# A helical minibinder on the surface of a GntR-type protein

The surface covered by the binder on this target, an HTH gntR-type domain-containing protein from unclassified Betaproteobacteria, had two main regions. Near the N-terminus, a helix and its adjoining loops offered hydrophobic side chains bordered by lysines and arginines. Farther along the chain, a proline-containing loop and several strands presented another mixture of nonpolar and basic groups. A three-helix minibinder of 92 residues spanned both.

Target sequence: MQEDYAVSKFTVREALKRLEAKGLVEKRHGVGTIVIANSSKRPINYAVKDIDEFIGTAPQAHLKKLTVEERLLSPHELERFALAAEDRFAVVTGIRTVTTDEDKDIAYVKIFVPERYASVTDQIGRVPRLVSTLIEQRFGVHVDVIRQEILAPFLDHQLRSELQLAGIDMPGDRALTARRWYLDEDGEIVICSENIFLDPNFSFNTVLSRTHGAT

Starting binder sequence: GEEELIREIKMEISDSAYLMQVMNNYIARYAPGDPKLNFLAFQLQNLYEELVMLLIMLKSGEISLEEAEEVMDEILSDLEKVFNGFEERIDQ

Co-folded model of the target and the binder:
Amino acid sequence: MQEDYAVSKFTVREALKRLEAKGLVEKRHGVGTIVIANSSKRPINYAVKDIDEFIGTAPQAHLKKLTVEERLLSPHELERFALAAEDRFAVVTGIRTVTTDEDKDIAYVKIFVPERYASVTDQIGRVPRLVSTLIEQRFGVHVDVIRQEILAPFLDHQLRSELQLAGIDMPGDRALTARRWYLDEDGEIVICSENIFLDPNFSFNTVLSRTHGAT
Amino acid sequence: GEEELIREIKMEISDSAYLMQVMNNYIARYAPGDPKLNFLAFQLQNLYEELVMLLIMLKSGEISLEEAEEVMDEILSDLEKVFNGFEERIDQ
Repeated sequence: MQEDYAVSKFTVREALKRLEAKGLVEKRHGVGTIVIANSSKRPINYAVKDIDEFIGTAPQAHLKKLTVEERLLSPHELERFALAAEDRFAVVTGIRTVTTDEDKDIAYVKIFVPERYASVTDQIGRVPRLVSTLIEQRFGVHVDVIRQEILAPFLDHQLRSELQLAGIDMPGDRALTARRWYLDEDGEIVICSENIFLDPNFSFNTVLSRTHGAT
Repeated sequence: GEEELIREIKMEISDSAYLMQVMNNYIARYAPGDPKLNFLAFQLQNLYEELVMLLIMLKSGEISLEEAEEVMDEILSDLEKVFNGFEERIDQ
């Protein structure tokens, strides 16, 4: 049965109203004082007063210097992701940039797209959607689990050469790195990704508090 | 028009930022380490970033109004799925 009488478009405002009814929404402040994860160690103001000003400080959801190369993976890449040597990938690389008060490169990003999904690369950079989302839409697959590792591996010779060609001079021998496996319902790889953080002051932030009993 | 879509995207950016705050506060207070809620929070953050990029591309002319409207509808549909997942989880 379709509800064809009153179709209302979803808005996040409507979602917030439902949470308010449950007692979960706090009074919003005009200028937020709450610190959430940031790429430059500066707080991101979630109560954005002027979107035009926010965008003008280079908010980041896209990759510059985007390249796509179809190839076999190197032995190091295979080891990092525990992938089979015979599989071909479209390897997408780019630089994720900072959005807040300063124009900074945040991360060197590598996305490993299995050959069976490689046709999606014709859409990368043309629309502001994640590669995994584009794959889900085109191939009817569903990302069920994302596994993440956060480590500080040594920058091997290959990677340092890639960074240098991209105009990136890393000051240390190691870089904070987030590796992700996007797995379908059968545990098969949809994509793998590697974000190599370029700002030595970048941090992952979380708040942990003691609670009384589970709720 | 374009001006109307820009206003709509800006409103969703602002509200999504607040929803991220609400969701992260809930997780920290009531469900630290819950992998399903953490996954939903990650998806919400990604959708927020997609909204920001959509706005940038629309204002720069990198995406047409028609394409931007289609992408906006897709992003809102995904936001609804993430929110419904969050709501379902907290009702348990």

None of these binders was made or assayed, so all structures and effects on binding are predictions. Each mutant was built from the running best, initially the starting design, and ranked against it.

## The Arg129 loop and the N-terminal helix

The first mutant combined Glu50→Gln, Leu55→Ala and Phe86→Ser. Glu50, on the binder's second helix, had formed a salt bridge with target Arg129 and a hydrogen bond to the backbone of target Leu130. Binder Leu55 had rested against target Ile55, and Phe86, on the third helix, against target Leu19.

The mutant ranked lower, and its pose shifted. Gln50 still hydrogen-bonded to the arginine, but the charge pairing and backbone bond were gone. Ala55 only grazed its partner, and Ser86 had none. Weaker electrostatics and reduced hydrophobic burial could each have contributed.

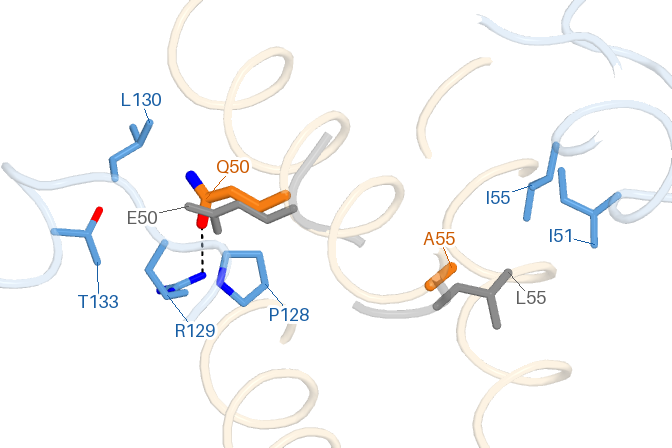
Glu50→Gln and Leu55→Ala near target Ile55, Arg129 and Leu130, with old side chains in gray, new ones in orange and target residues in blue. Throughout, dashed lines are the polar contacts of just the one model drawn; the discussion ignores those that don't recur across predictions.

Next came Leu19→Val, Ala28→Val, Glu50→Tyr and Lys59→Leu. On the binder's first helix, Leu19 had nestled against target Val12 and Leu16, while Ala28 had brushed the segment around target Ser209. Binder Glu50 had held the Arg129 loop, and Lys59 had paired with target Asp52.

This combination ranked far lower and could not be placed reliably on the target, leaving its new contacts unknown. A bulky, neutral tyrosine was plausibly a poor substitute for a carboxylate beside an arginine, although the other mutations could have shared the blame.

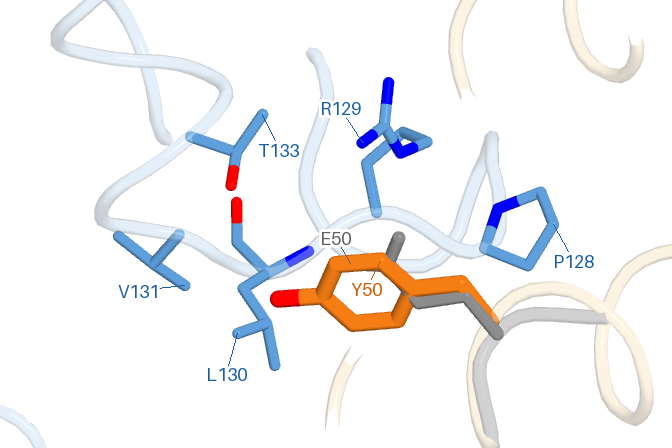
Glu50→Tyr laid onto the earlier design's pose, beside target Pro128, Arg129, Leu130 and Thr133.

Another mutant carried Arg29→His, Leu47→Tyr, Ile63→Glu and Phe83→Glu. Binder Arg29 had lacked a regular partner, and Leu47 and Ile63 had only skimmed target Arg129 and Pro128, respectively. Phe83, on the third helix, had sat among target Phe10, Ala15, Arg18 and Leu19.

It too ranked far lower, with no dependable binding arrangement. Burying a carboxylate in a largely nonpolar site costs it favorable contact with water, which made Glu83 the leading suspect, though it was not tried alone.

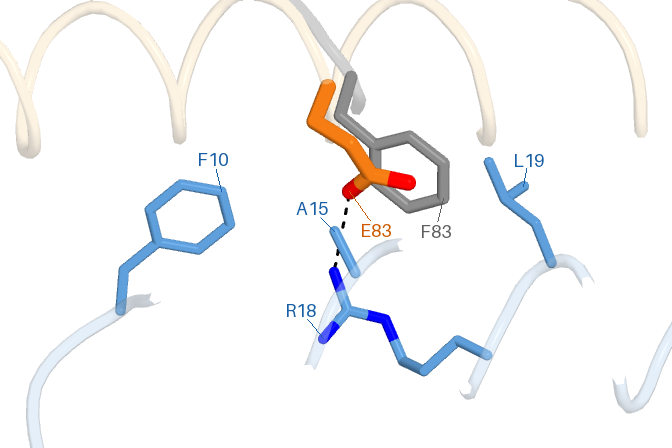
Phe83→Glu among target Phe10, Ala15, Arg18 and Leu19.

Asn24→Phe, Lys59→Ile and Glu74→Asp were tried together. Asn24, on the first helix, had made no lasting contact. Lys59 had formed its salt bridge with target Asp52, and Glu74 had reached from the third helix to pair with target Arg129 and hydrogen-bond to target Gln137.

The ranking hardly moved, and the mutations were not kept. Neither Phe24 nor Ile59 engaged the target, and the shorter Asp74 scarcely reached the arginine. The lost salt bridges therefore seemed dispensable, as ion pairs often are when water can take the partner's place.

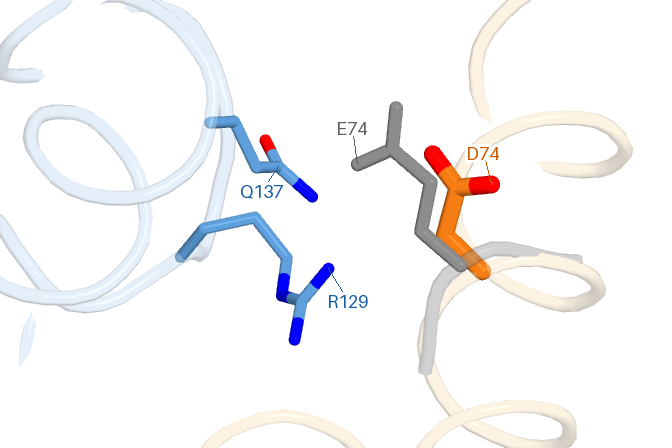
Glu74→Asp beside target Arg129 and Gln137.

The following set was Leu19→Ile, Leu54→Lys, Phe86→Val and Ile90→Met. Binder Leu19 had contacted target Val12 and Leu16, and Leu54 had covered target Pro128. Binder Phe86 had leaned on target Leu19, with Ile90 at the fringe of the same patch.

The result ranked far lower and yielded no trustworthy pose. Isoleucine and valine branch close to the backbone and favor helices less than leucine does, while lysine brought a charge to a nonpolar contact. Any of these might have disturbed the fit.

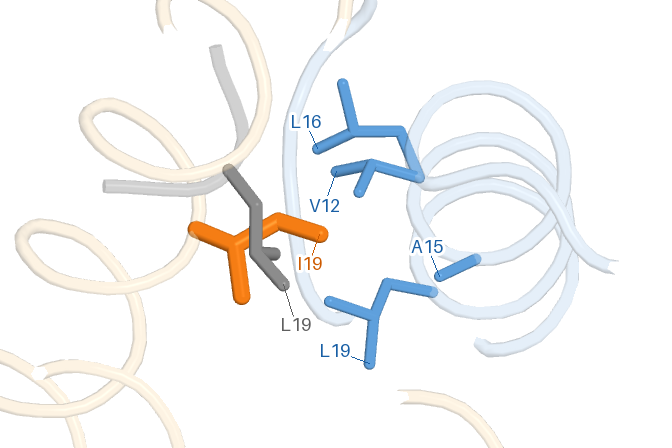
Binder Leu19→Ile near target Val12, Ala15, Leu16 and Leu19.

Asp73→Glu was paired with Phe83→Leu, both on the third helix. Asp73 had formed a salt bridge with target Lys9, and Phe83 had occupied the site between target Phe10 and Leu19.

This mutant ranked about level with the running best, which stayed in place. Glu73 lost the lysine, but Leu83 retained contact with target Phe10, Ala15 and Leu19, giving up Arg18. Taken with the glutamate mutant, this suggested that position 83 needed a hydrophobic side chain, though not necessarily a ring.

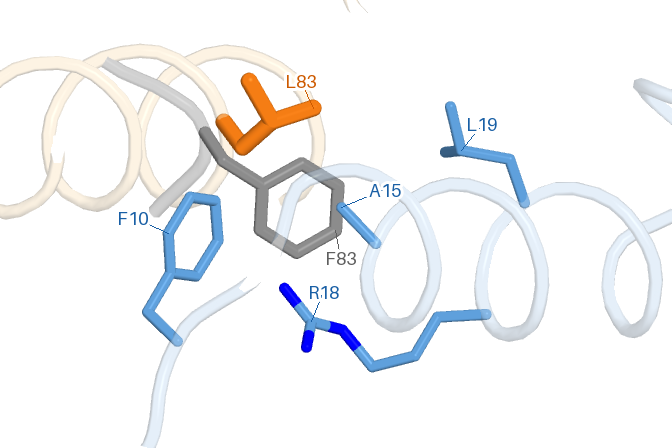
Phe83→Leu among target Phe10, Ala15, Arg18 and Leu19.

## The middle of the interface, from Phe54 to Leu130

Asn46→Tyr came with Lys59→Glu, Ile63→Thr and Glu87→Asp. Asn46, on the second helix, had lain against target Leu130. Binder Lys59 had paired with target Asp52, Ile63 had grazed target Pro128, and Glu87 had bridged target Arg18 and Lys22.

The mutant ranked lower. In a shifted pose, Tyr46 touched target Ala58 and Leu130 and hydrogen-bonded to target Arg180 and Tyr182. Asp87 preserved the salt bridges, whereas Glu59 and Thr63 had no stable partners. The large ring may have gained its contacts by displacing the binder, but its effect could not be separated from the others.

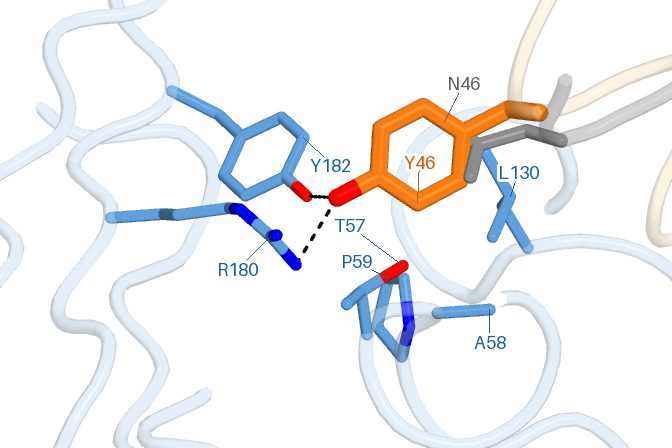
Asn46→Tyr near target Ala58, Leu130, Arg180 and Tyr182.

The next mutations were Ala17→Lys, Asn46→His, Glu50→Thr and Val52→Ala. Binder Ala17 and Val52 had not consistently touched the target, while Asn46 and Glu50 had both met the target loop carrying Arg129 and Leu130.

Together they ranked far lower, and no reliable complex emerged. Short, neutral threonine was unlikely to reproduce the glutamate's hold on that loop. This agreed with the earlier replacements of Glu50, although His46 was also a possible cause.

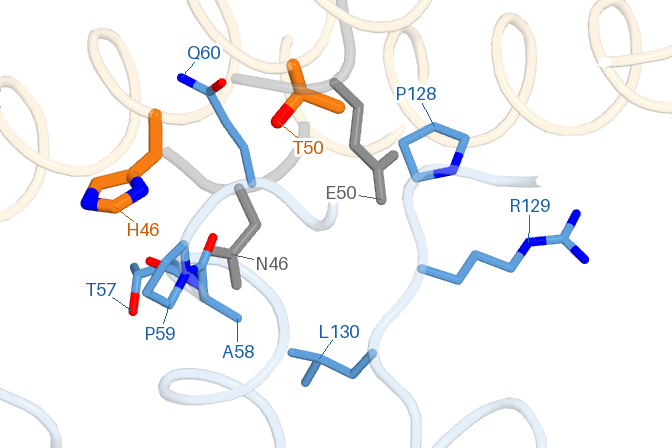
Glu50→Thr and Asn46→His near target Ala58, Pro128, Arg129 and Leu130.

Ala17→Lys appeared again, with Tyr48→Gln and Ile75→Thr. Ala17 had been without a partner on the first helix, Tyr48 had lightly touched target Phe54, and Ile75 had lain along target Arg129.

The rank was essentially unchanged, so the starting design remained the running best. Lys17 gained a salt bridge with target Asp50, and Gln48 stayed marginal. Thr75 hydrogen-bonded to target Arg129, which lost its salt bridge with binder Asp78. Gains and losses may have cancelled, and Lys17 looked unlikely to have caused the previous drop by itself.

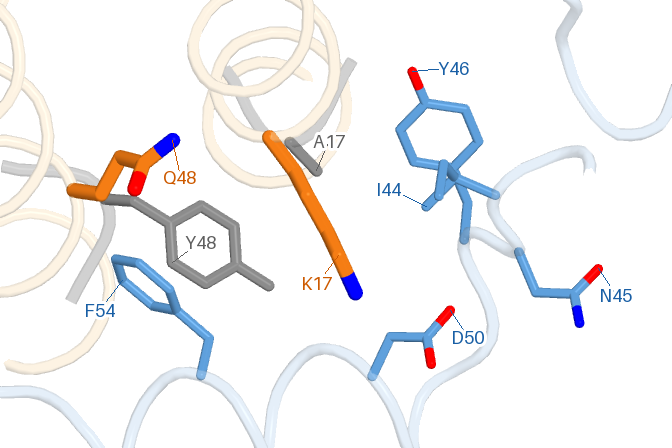
Ala17→Lys and Tyr48→Gln near target Tyr46, Asp50 and Phe54.

On the second helix, Phe39→Tyr was combined with Glu49→Trp. Phe39 had covered target Val143 and Ile146, and Glu49 had paired with target Arg96.

The pair ranked neither clearly higher nor lower and was not retained. Tyr39 stayed on target Ile146 and hydrogen-bonded to the backbone of Val143, while Trp49 settled against target Ile51, Phe54 and Pro59. New nonpolar contact may have roughly repaid the lost salt bridge.

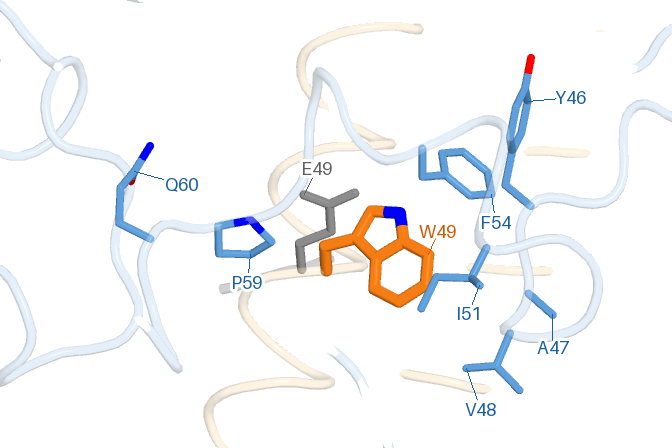
Glu49→Trp beside target Ile51, Phe54 and Pro59.

## The strands around Arg180 and the flanking loops

Phe39→Tyr was then joined to Asn46→Tyr. The original phenylalanine had contacted target Val143 and Ile146, and the asparagine target Leu130.

This pairing ranked lower. Tyr39 again made its backbone hydrogen bond, and Tyr46 kept target Leu130 while bonding to target Arg180, so the contacts alone did not explain the decline. Because Tyr39 had been tolerated beside Trp49 and both Tyr46 mutants had fallen, suspicion rested on the ring at position 46.

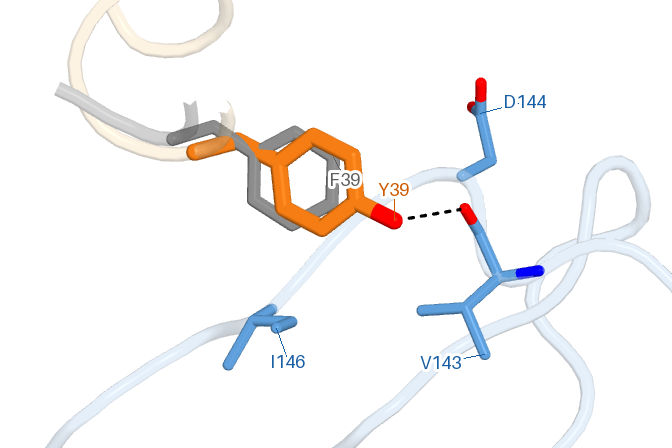
Phe39→Tyr beside target Val143, Asp144 and Ile146.

Gln45→Glu and Asn46→Asp turned neighboring amides on the second helix into acids. Gln45 had made no persistent contact, and Asn46 had touched target Leu130.

The mutant ranked higher and became the running best. Both carboxylates formed salt bridges with target Arg180, and Asp46 also hydrogen-bonded to target Tyr182 while staying against Leu130. Binder Phe39 and Phe42 extended their contact with the nearby target strand. The likely benefit was complementary charge without added bulk, though the share due to each acid was unresolved.

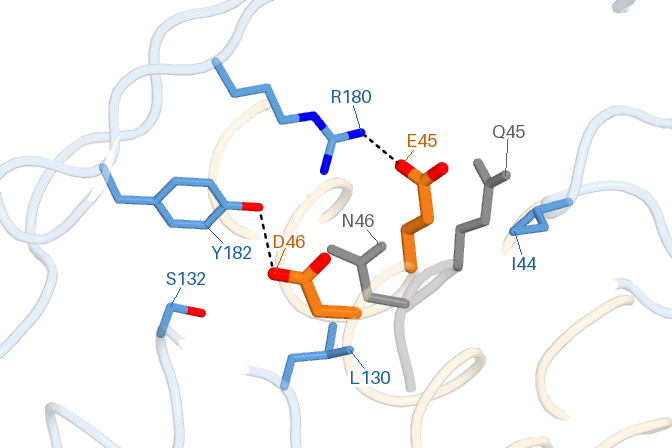
Asn46→Asp and Gln45→Glu near target Leu130, Arg180 and Tyr182.

Onto this background came Gln43→Met, Met57→Tyr, Glu62→Arg and Glu80→Arg. Met57, late in the second helix, had lain across target Arg126, Val127 and Pro128. Binder Gln43 had lacked a partner, the loop residue Glu62 had brushed target His62, and Glu80 had touched target Phe10.

The set ranked higher, and all four mutations were carried forward. Tyr57 kept the methionine's partners and added a hydrogen bond to the backbone of target Gly125. Met43 just reached target Ile146, and the arginines touched what the glutamates had. Tyr57 offered the most visible explanation, but the change in overall charge could also have mattered.

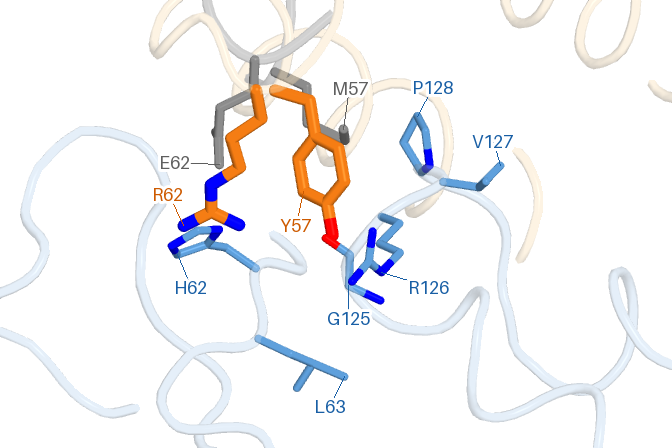
Met57→Tyr and Glu62→Arg beside target His62, Gly125, Arg126, Val127 and Pro128.

Lys10→Gln, Met11→Arg and Phe42→Leu followed. In the running best, Lys10 had no regular target contact and Met11 only skimmed target Arg13. Binder Phe42 had pressed against target Ile146, Arg180 and Tyr182.

This mutant ranked far higher and took over as the running best. Gln10 and Arg11 held no target residue, while Leu42 lay against target Ile146 and Gln148. The pose shifted, bringing binder Met43 onto target Ile146, Glu45 onto target Phe54 and Met53 onto target Gln60. The smaller leucine perhaps let the second helix seat more closely, although indirect effects of the first-helix mutations could not be excluded.

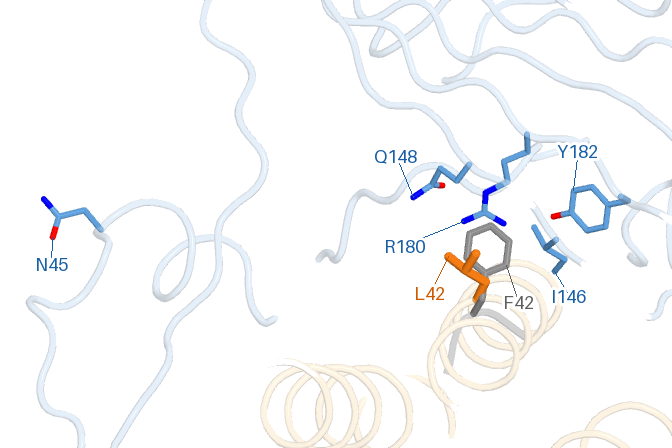
Phe42→Leu near target Ile146, Gln148, Arg180 and Tyr182.

Glu45→Gln and Glu74→Gln exchanged acids for amides. Binder Glu45 had paired with target Arg180, hydrogen-bonded to the backbone of target Thr57 and touched target Phe54, Gly56 and Ala58. Binder Glu74 had engaged target Arg129 and Gln137.

The mutant ranked lower and was set aside. Each glutamine still hydrogen-bonded to its arginine, but without a salt bridge. Since Asp74 had earlier given up that position's salt bridge at little apparent cost, the charge at position 45 seemed the more important loss. That inference was tentative, because aspartate had at least kept a negative charge nearby.

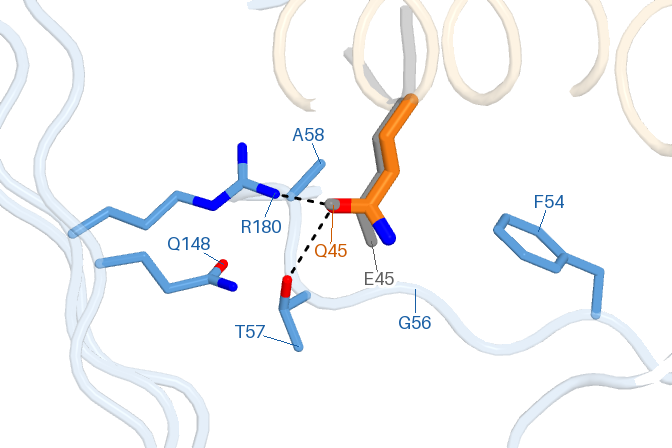
Glu45→Gln near target Phe54, Gly56, Thr57 and Arg180.

## The interface as a whole

The best design overall carried Lys10→Gln, Met11→Arg, Phe42→Leu, Gln43→Met, Gln45→Glu, Asn46→Asp, Met57→Tyr, Glu62→Arg and Glu80→Arg. It ranked far higher than the starting design, and its interface was predicted with confidence.

Final binder sequence: GEEELIREIQREISDSAYLMQVMNNYIARYAPGDPKLNFLALMLEDLYEELVMLLIYLKSGRISLEEAEEVMDEILSDLRKVFNGFEERIDQ

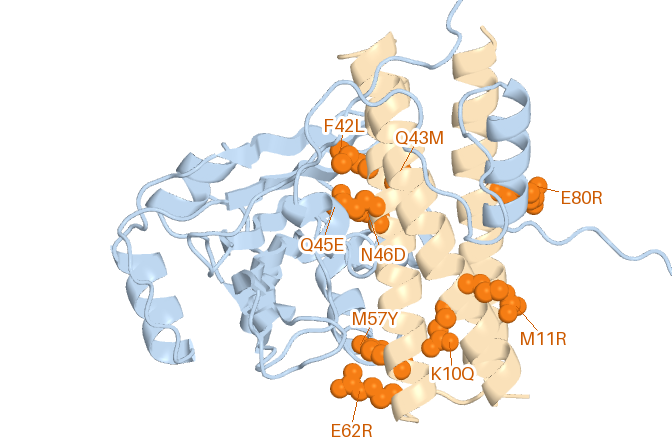
The whole final complex, with the target in pale blue, the binder in pale orange and side chains that differ from the start as orange spheres.

The predictions favored a binder that met the target's arginines with carboxylates from its second helix: Glu45 and Asp46 at target Arg180, and Glu50 at target Arg129 and the adjoining backbone. Around these they favored nonpolar contact, with an aromatic residue at binder position 39 and leucine at 42 against target Ile146, and Leu54 and Tyr57 over target Pro128. On the target's N-terminal helix, the preferred designs kept binder Leu19, Phe86 and a hydrophobic residue at 83, where phenylalanine and leucine both served.

The changes to avoid, all inferred from combined mutations, were removing the acid at binder position 45 or 50, placing a ring at 46, introducing charge at 54 or 83, and putting smaller or β-branched residues at 19 or 86. Salt bridges from positions 59 and 73 appeared expendable, and extra hydrogen bonds did not by themselves ensure better predicted binding.